Antibody substitutions against a bacterial OB-fold protein

A methionine on a target loop sits between the heavy and light chains of an antibody Fv. The target is an OB-fold domain-containing protein from Pseudomonadota.

Target sequence: MKTAAQSLIVLALTAFTLPSTAMSAELVTVADLHAKRSELGGKQVTVTGQVVKVNNDIMKRNFIHMQDGTGSGKTGKVIFTSQETAKVGDEISATGTVKLDVDFGMGYFYPVLVEKAAFKPAK

Starting antibody: VH: EVQLVESGGGLVQPGGSLKLSCAASGFTFSEFLVHWVRQASGKGLEWVGRIRDKELNYATAYAASMRGRLTISRDDSKNTAFLQMNSLKSDDTAMYYCVIHDAEQPNQWGQGTLVTVSS VL: DIVMTQSPLSLSVTPGEPASISCRSSQSKVEDDTKELIEWYLQKPGQSPQPLIYLTKVRASGVPDRFSGSGSGTDFTLKIIRVEAEDAGTYYCMQAFGIPPTFGQGTRLEIK

In silico complex, binder last:
């Protein structure tokens, strides 16, 4: 009856607690991240490149700056926030969530950040 | 090589107007927020207002003490920001600085332009 | 407006010795990430302010590593581990986490 069908639906919904998958992470270049940022907002991305600047323990996380040789000026750099860190010169693969228009107040504005990032050696 | 040069200061009588300019070079000016900060002789620094970049619709904000008397604008094609000041008072006498701001770099300051409001 | 209170307002330091300048904000604890947006500036006689520290503890490009910034909550500090003659001038802290941004009243550093 109606009650048995609702019990099955609830069980199926609990089975769906898994659904968000890291399979949605898109491999992008730094230049492409900036160029396509409006469609990448809220999505997982992976960028591979070299760490060029590290600011640890800023606003309760680390700010890791990376280049991959694509783009220029501000579009040639990407910033990751993470509880993990890295060293200048490291070659890494970084995966995190794209956030747009992050405004910390008077002039601390980031058109793009890749937040909650995890880092792996690129090789 | 980053340069900010203020101009347009001078002597003006109370109730008068001045338009200050901030000419920028050596960087992509259109990507930066611009602040105006002043310093009266022998006193500390006071924020006056700011204008955001095009991406944030050139949104402006002003110090309460200056509200209604100021307009901040910019012309990105000329790499220049402006501070229009009206209804000037003697306590507006100060060195006026433009300051560029970027989240990942320290603020860069111009050398200032002196405004003297005296009858 | 958030009031930034510097201490001391003046100090005189022998070359090679340390200096410490504190800055305290009137704002009670802020729950968001912006509460650590403190900047430090040096204004040398006859010059515009020059940046020393941003984001509370990040040195500006070209600033010697004898300068360091620290702090959290309402209490922030600029330290110079070995003062040099060119460090003379007035030091200002600034908060960027409120509107409007506001400066401390300044600390004049003299070299003996």
């Amino acid at each position: 009856m109606k009650t048995a069908a609702q019990s099955l639906i609830v069980l199926a919904l609990t089975a769906f607690t898994l659904p968000s998958t890291a399979m949605s992470a898109e491999l992008v270049t730094v230049a492409d991240l900036h160029a396509k940022r409006s469609e990448l907002g809220g999505k997982q991305v992976t960028v591979t490149g070299q760490v060029v600047k590290v600011n640890n323990d800023i606003m309760k996380r680390n700010f890791i700056h990376m280049q991959d040789g694509t783009g220029s000026g501000k579009t040639g750099k990407v910033i990751f926030t993470s509880q993990e860190t890295a060293k200048v010169g490291d070659e890494i693969s970084a995966t995190g969530t794209v956030k747009l228009d992050v405004d910390f107040g008077m002039g601390y504005f980031y058109p793009v950040l890749v937040e909650k990032a995890a880092f792996k050696p690129a090789k | 090589e980053v340069q900010l040069v203020e101009s347009g200061g001078g002597l003006v009588q109370p109730g008068g107007s001045l338009k200050l300019s901030c000419a920028a070079s050596g960087f992509t000016f259109s990507e930066f927020l611009v602040h105006w900060v002043r310093q009266a002789s022998g006193k500390g620094l006071e924020w006056v207002g700011r204008i955001r970049d095009k991406e944030l619709n050139y949104a402006t904000a002003y110090a309460a003490s200056m509200r209604g008397r100021l307009t901040i604008s910019r012309d990105d094609s000329k790499n220049t920001a402006f501070l229009q000041m009206n209804s000037l008072k003697s306590d507006d006498t100060a060195m006026y600085y433009c300051v560029i701001h970027d989240a990942e770099q320290p603020n860069q300051w111009g050398q200032g332009t002196l405004v003297t409001v005296s009858s | 407006d958030i009031v930034m209170t510097q201490s001391p307002l003046s100090l005189s330091v022998t070359p090679g010795e340390p200096a410490s300048i504190s800055c305290r904000s009137s704002q009670s604890k802020v729950e968001d990430d912006t509460k650590e947006l403190i900047e430090w500036y040096l204004q040398k006689p006859g010059q515009s302010p020059q940046p020393l520290i941003y984001l509370t503890k990040v040195r500006a490009s070209g600033v010697p590593d004898r300068f360091s910034g620290s702090g959290s909550g309402t209490d922030f500090t600029l330290k110079i581990i070995r003062v040099e003659a060119e460090d003379a001038g007035t030091y200002y802290c600034m908060q960027a986490f409120g509107i409007p941004p506001t400066f401390g009243q300044g600390t004049r550093l003299e070299i003996k």

All structures and binding effects here, however plausible, are computed rather than measured. Numbering is sequential along each chain. Antibody residues are marked heavy or light, and unmarked residues are the target's. Each mutant is compared with the parent sequence, the best design so far.

1. Light Leu37 contacts Met59, Phe104 and Tyr108, light Glu39 hydrogen-bonds to Tyr108, and light Gly98 grazes Met106. Are valine, arginine and serine in their respective places a good idea? Result: No, predicted binding drops sharply. No reliable pose emerges, but a shorter side chain and a reversed charge may disturb the seating of Tyr108.

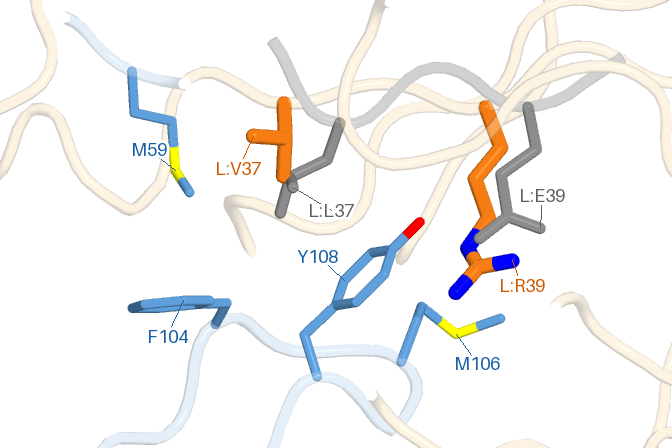
Valine in place of light Leu37 and arginine in place of light Glu39, with Met59 and Tyr108 (old side chains gray, new orange, target blue). In every panel, a dashed line is a polar contact in that particular model; the description keeps to bonds found in a majority of the models.

2. Light Glu36 bonds to Met59's backbone, light Leu55 and light Ala96 touch Tyr108, and light Ile99 touches Met106. Is a mutant with arginine, proline, tyrosine and leucine, respectively, worse? Result: Yes, predicted to be far worse. Its placement is uncertain; charge reversal, backbone strain and crowding are all possible causes.

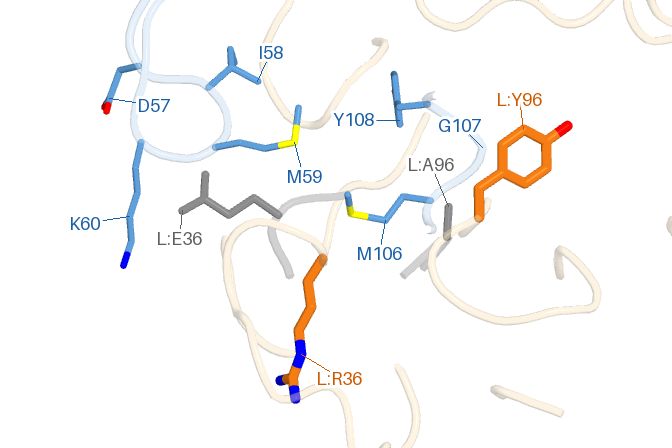
Tyrosine in place of light Ala96 and arginine in place of light Glu36, with Met59 and Tyr108.

3. Light Tyr54, in the framework, hydrogen-bonds to Lys53. Is methionine in its place a gain or a loss? Result: Seemingly neither, as modelled. Methionine cannot replace the hydroxyl, but its new contact with Tyr108 may compensate.

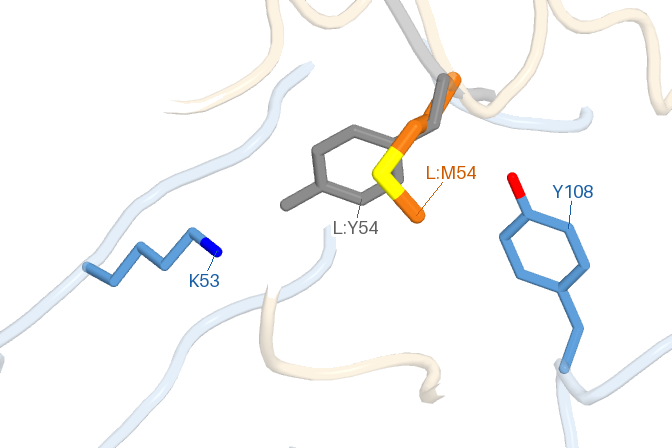
Methionine in place of light Tyr54, with Lys53 and Tyr108.

4. Heavy Asp102, in CDR-H3, forms a salt bridge with Lys74. Does asparagine in its place improve binding? Result: No, the prediction is roughly neutral. The uncharged amide only brushes Gly107, while heavy Asp53 takes over the bridge, probably covering the loss.

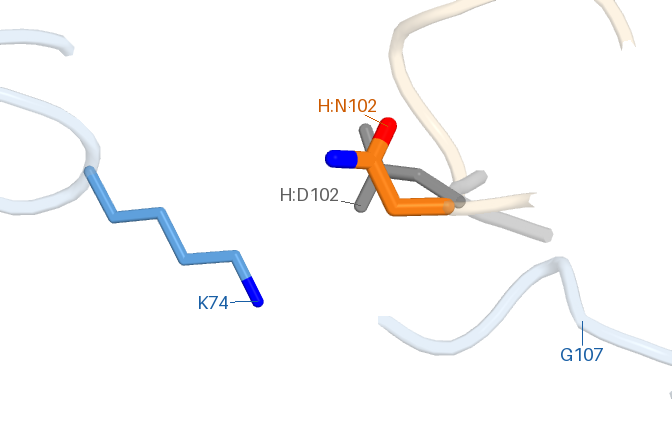
Asparagine in place of heavy Asp102, with Lys74 and Gly107.

5. Heavy Phe32 grazes Lys74, light Asp33 pairs with Arg61, and light Leu37 and light Glu39 hold Tyr108. With isoleucine, histidine, valine and tyrosine, respectively, does the antibody bind more or less avidly? Result: Less avidly, by prediction, and without a dependable pose. Light positions 37 and 39 change together again, casting suspicion on both without isolating either.

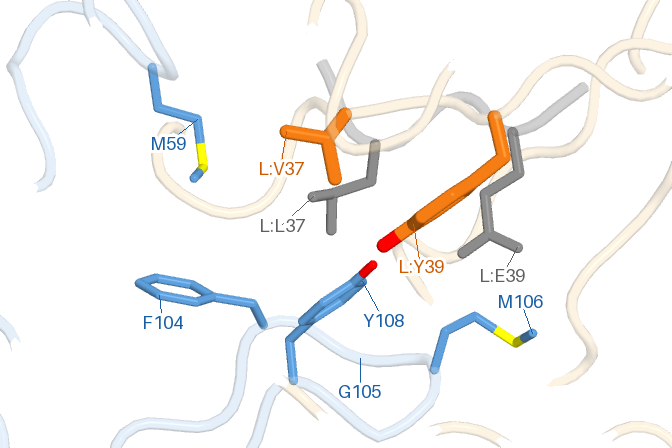
Valine in place of light Leu37 and tyrosine in place of light Glu39, with Phe104 and Tyr108.

6. Heavy Glu55 pairs with Arg37, heavy His101 bonds to Gly107's backbone, light Asp33 pairs with Arg61, and light Ala96 touches Tyr108. Are alanine, asparagine, glutamate and methionine, respectively, a good or bad idea? Result: Neither; predicted binding holds steady. The salt bridges vanish, asparagine keeps the backbone bond, and methionine reaches Met106 as well as Tyr108. Added nonpolar contact may offset the lost charge pairs.

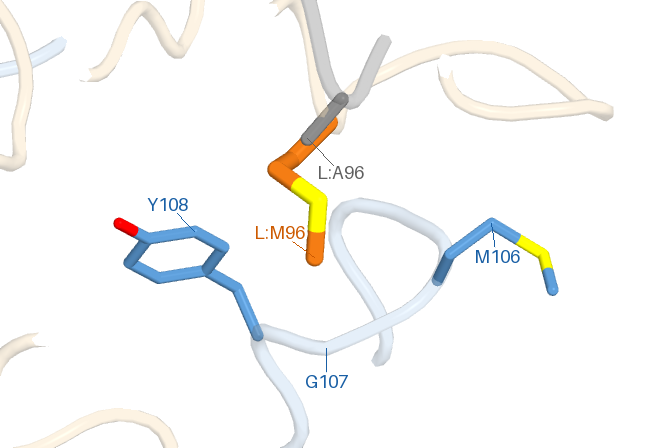
Methionine in place of light Ala96, with Met106 and Tyr108.

7. Light Pro101, in CDR-L3, rests against Met106. Is glycine in its place worse? Result: No, it is predicted to be better, and this mutant becomes the parent sequence. Glycine hardly reaches Met106, so its contacts do not explain the gain; the loop may settle differently.

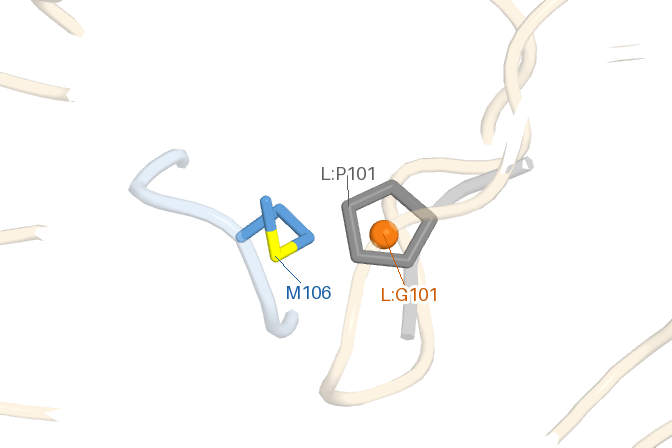
Glycine in place of light Pro101, with Met106.

8. Light Asp33, in CDR-L1, now forms a salt bridge with Lys60. Is glutamate in its place a gain or a loss? Result: Seemingly a wash for computed binding. The longer acid keeps the bridge, suggesting that either length serves.

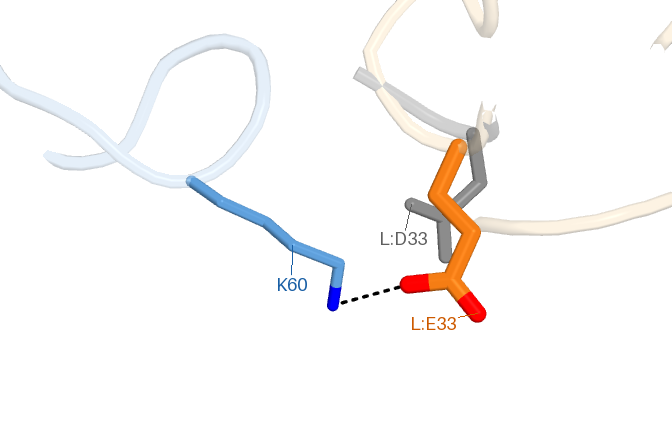
Glutamate in place of light Asp33, with Lys60.

9. Heavy Glu31 and heavy Asp102 engage Lys74, heavy Glu104 contacts His65 and Ile79, and light Thr34 skims Met59, Arg61 and Phe104. Do aspartate, asparagine, aspartate and arginine, respectively, improve binding? Result: No, predicted binding is about the same. Heavy Asp104 hydrogen-bonds with Lys53. Heavy Asp53 and heavy Glu55 pair with Lys74, plausibly replacing the bridge that asparagine gives up.

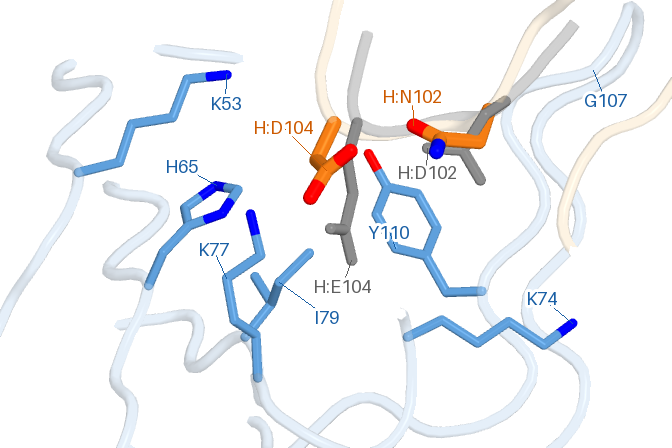
Aspartate in place of heavy Glu104 and asparagine in place of heavy Asp102, with Lys53 and Lys74.

10. Heavy Arg52 pairs with Asp103, heavy Leu56 lies against Phe109, and light Glu36 grazes Met59. With tyrosine, phenylalanine and aspartate, respectively, is binding stronger or weaker? Result: Weaker, as modelled. Phenylalanine adds contact with Asp101, but tyrosine offers Asp103 only a hydrogen bond, and light Ala96 loses a backbone bond to Met106. The missing charge pair may contribute.

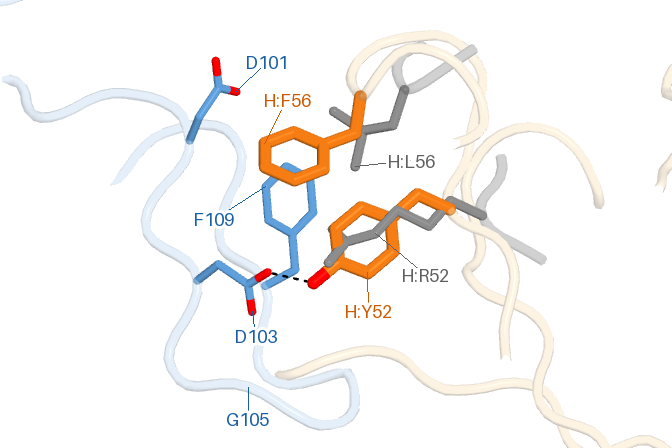
Phenylalanine in place of heavy Leu56 and tyrosine in place of heavy Arg52, with Asp103 and Phe109.

11. Heavy Asp53 has no lasting contact, light Thr34 skims Met59 and Phe104, light Val58 touches Asn55 and Ile58, and light Ala96 meets Met106 and Tyr108. Are isoleucine, arginine, isoleucine and methionine, respectively, a good idea? Result: Yes, predicted affinity rises, and all enter the parent sequence. Heavy Ile53 brushes Phe109, and light Arg34 lies against Met59 and Phe104. The others keep their neighbors, although light Met96 loses alanine's backbone bond to Met106. Larger side chains may together fill the interface better.

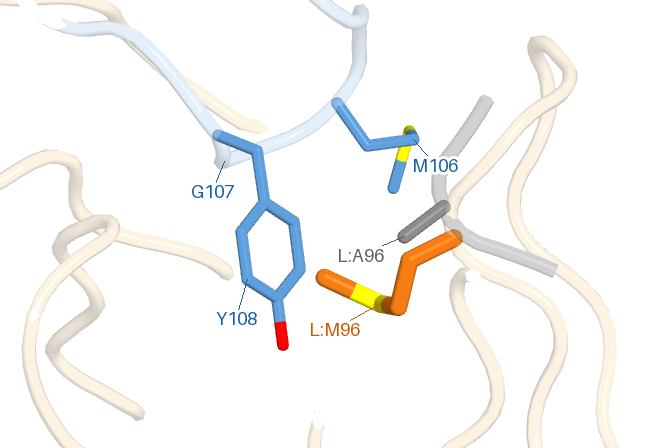
Methionine in place of light Ala96, with Met106, Gly107 and Tyr108.

12. Light Asp33 touches Met59 and Lys60, light Ile99 contacts Met106, and light Gly101 grazes it. Is a mutant with glutamate, leucine and proline, respectively, worse? Result: No, it is predicted to be better and becomes the parent sequence. Glutamate pairs with Arg61, leucine loses contact, and the restored proline meets Met106. Heavy Leu33 and heavy Arg52 also engage Met106, which may help. Since removing this proline helped earlier, its value may depend on its neighbors.

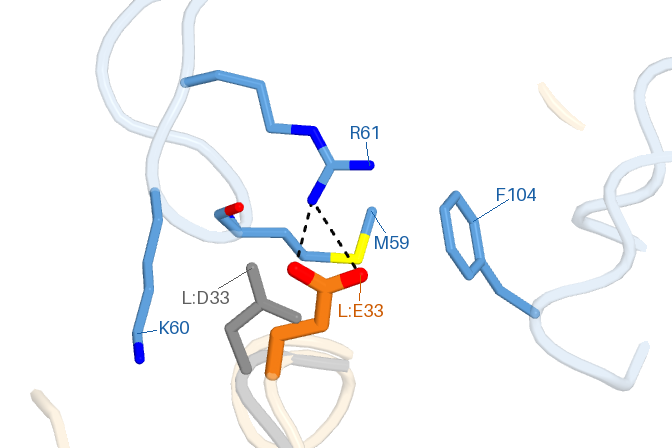
Glutamate in place of light Asp33, with Met59, Lys60 and Arg61.

13. Heavy Arg52 pairs with Asp103, heavy Glu55 pairs with Arg37, heavy Ala103 nestles against Tyr108 and Tyr110, and light Leu55 touches Ile58 and Tyr108. Are glycine, glutamine, aspartate and isoleucine, respectively, a gain or a loss? Result: Seemingly a loss in predicted binding. Isoleucine preserves its contacts, and aspartate pairs with Lys74 but leaves Tyr108. That new bridge apparently cannot repay those lost to Asp103 and Arg37.

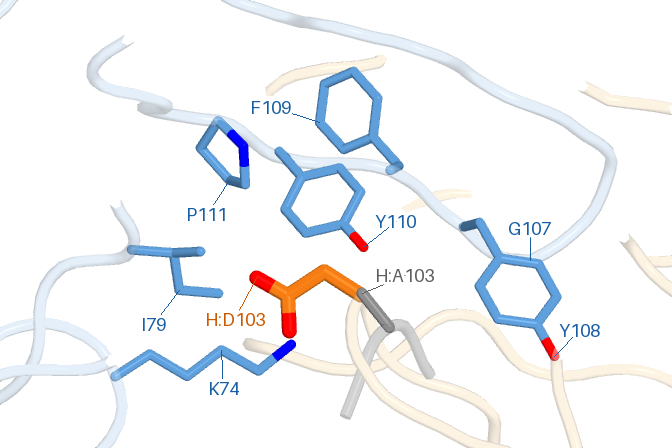
Aspartate in place of heavy Ala103, with Lys74, Tyr108 and Tyr110.

14. Heavy His101 contacts Gly107 and Tyr108, heavy Asp102 pairs with Lys74, and light Asp32 has no stable partner. Do asparagine, asparagine and serine, respectively, improve binding? Result: No, predicted binding worsens. Serine bonds to Lys60, but the histidine's Tyr108 contact and heavy Asp102's bridge disappear. Each asparagine was tolerated earlier; perhaps the difference is that heavy position 53, now isoleucine, cannot take over Lys74.

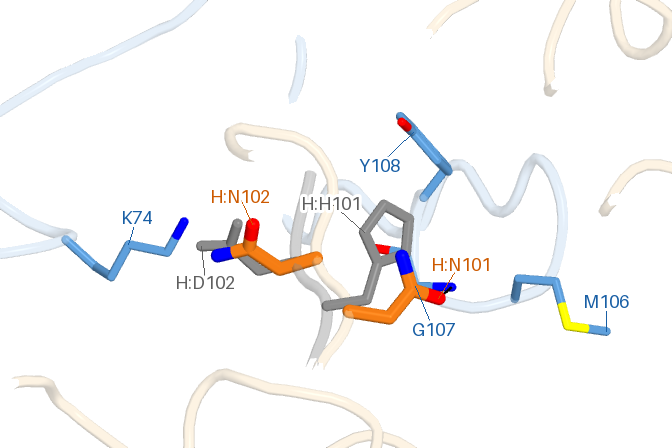
Asparagines in place of heavy His101 and heavy Asp102, with Lys74, Gly107 and Tyr108.

15. Heavy His101 and heavy Ala103 hydrogen-bond to Gly107's backbone, while light Glu31 makes no persistent contact. With asparagine, proline and serine, respectively, does the antibody bind more or less avidly? Result: Far less avidly, by prediction. Asparagine keeps its bond, but proline has no backbone NH to donate. That loss, with heavy Leu33 and heavy Arg52 releasing Met106, may loosen the grip on this loop.

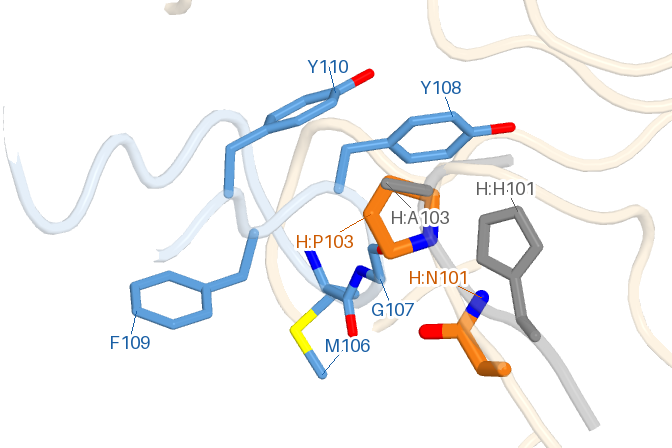
Proline in place of heavy Ala103 and asparagine in place of heavy His101, with Gly107 and Tyr108.

16. Heavy Leu33 touches Met106 and Gly107, heavy Asp102 pairs with Lys74, light Lys57 bonds to Asp57's backbone, and light Leu99 lacks a regular partner. Are phenylalanine, glutamate, threonine and glycine, respectively, a good or bad idea? Result: Bad; predicted binding falls steeply. Glutamate keeps the bridge and glycine grazes Met106, but phenylalanine loses Met106 and the short threonine leaves Asp57 and Ile58. Either loss could matter.

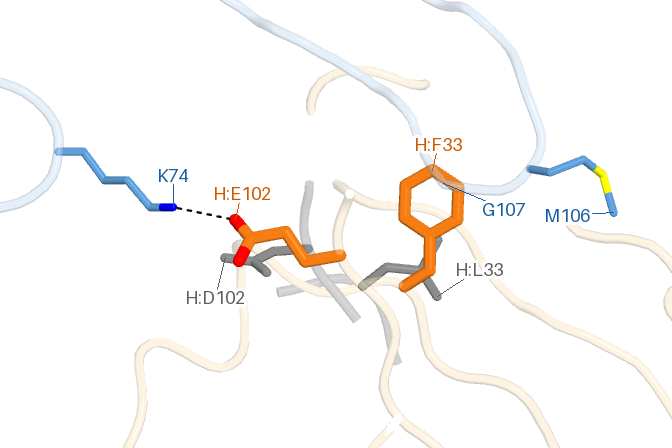
Phenylalanine in place of heavy Leu33 and glutamate in place of heavy Asp102, with Lys74 and Met106.

The best design is mutant 12, predicted to bind far better than the starting antibody, with a confidently modelled interface. It carries heavy Ile53 and, in the light chain, Glu33, Arg34, Ile58, Met96 and Leu99.

Final sequence: VH: EVQLVESGGGLVQPGGSLKLSCAASGFTFSEFLVHWVRQASGKGLEWVGRIRIKELNYATAYAASMRGRLTISRDDSKNTAFLQMNSLKSDDTAMYYCVIHDAEQPNQWGQGTLVTVSS VL: DIVMTQSPLSLSVTPGEPASISCRSSQSKVEDERKELIEWYLQKPGQSPQPLIYLTKIRASGVPDRFSGSGSGTDFTLKIIRVEAEDAGTYYCMQMFGLPPTFGQGTRLEIK

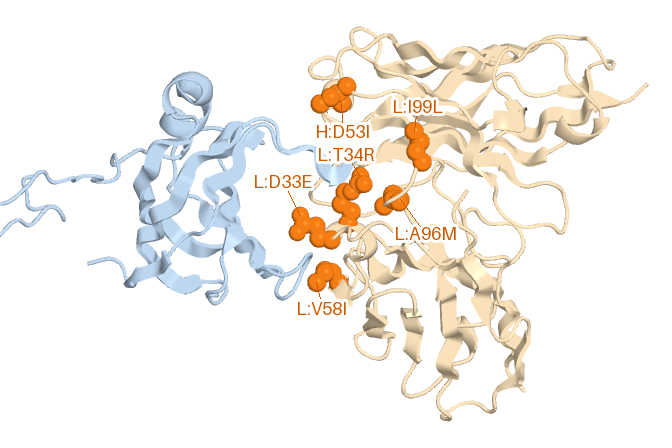
The final complex, with the target pale blue, the antibody pale orange and side chains that differ from the start as orange spheres.

The predictions favor a close fit around the target's Met106 to Tyr110 stretch. Nonpolar side chains provide much of it: heavy Leu33, light Met96 and light Pro101 at Met106, light Leu37 and light Leu55 at Tyr108, and heavy Ile53 and heavy Leu56 at Phe109. Gly107's backbone suits a hydrogen-bonding side chain at heavy 101 and a small residue with a free NH at heavy 103.

Around this core, they favor complementary charges, with heavy Arg52 facing Asp103 and an acid within reach of Lys74, along with the long light Lys57 at Asp57. Most substitutions come in groups, so individual blame is tentative. Still, the predictions argue against proline at heavy 103 or light 55, aromatic bulk at heavy 33 or light 96, removing heavy Arg52, and changing light Leu37 and light Glu39 together.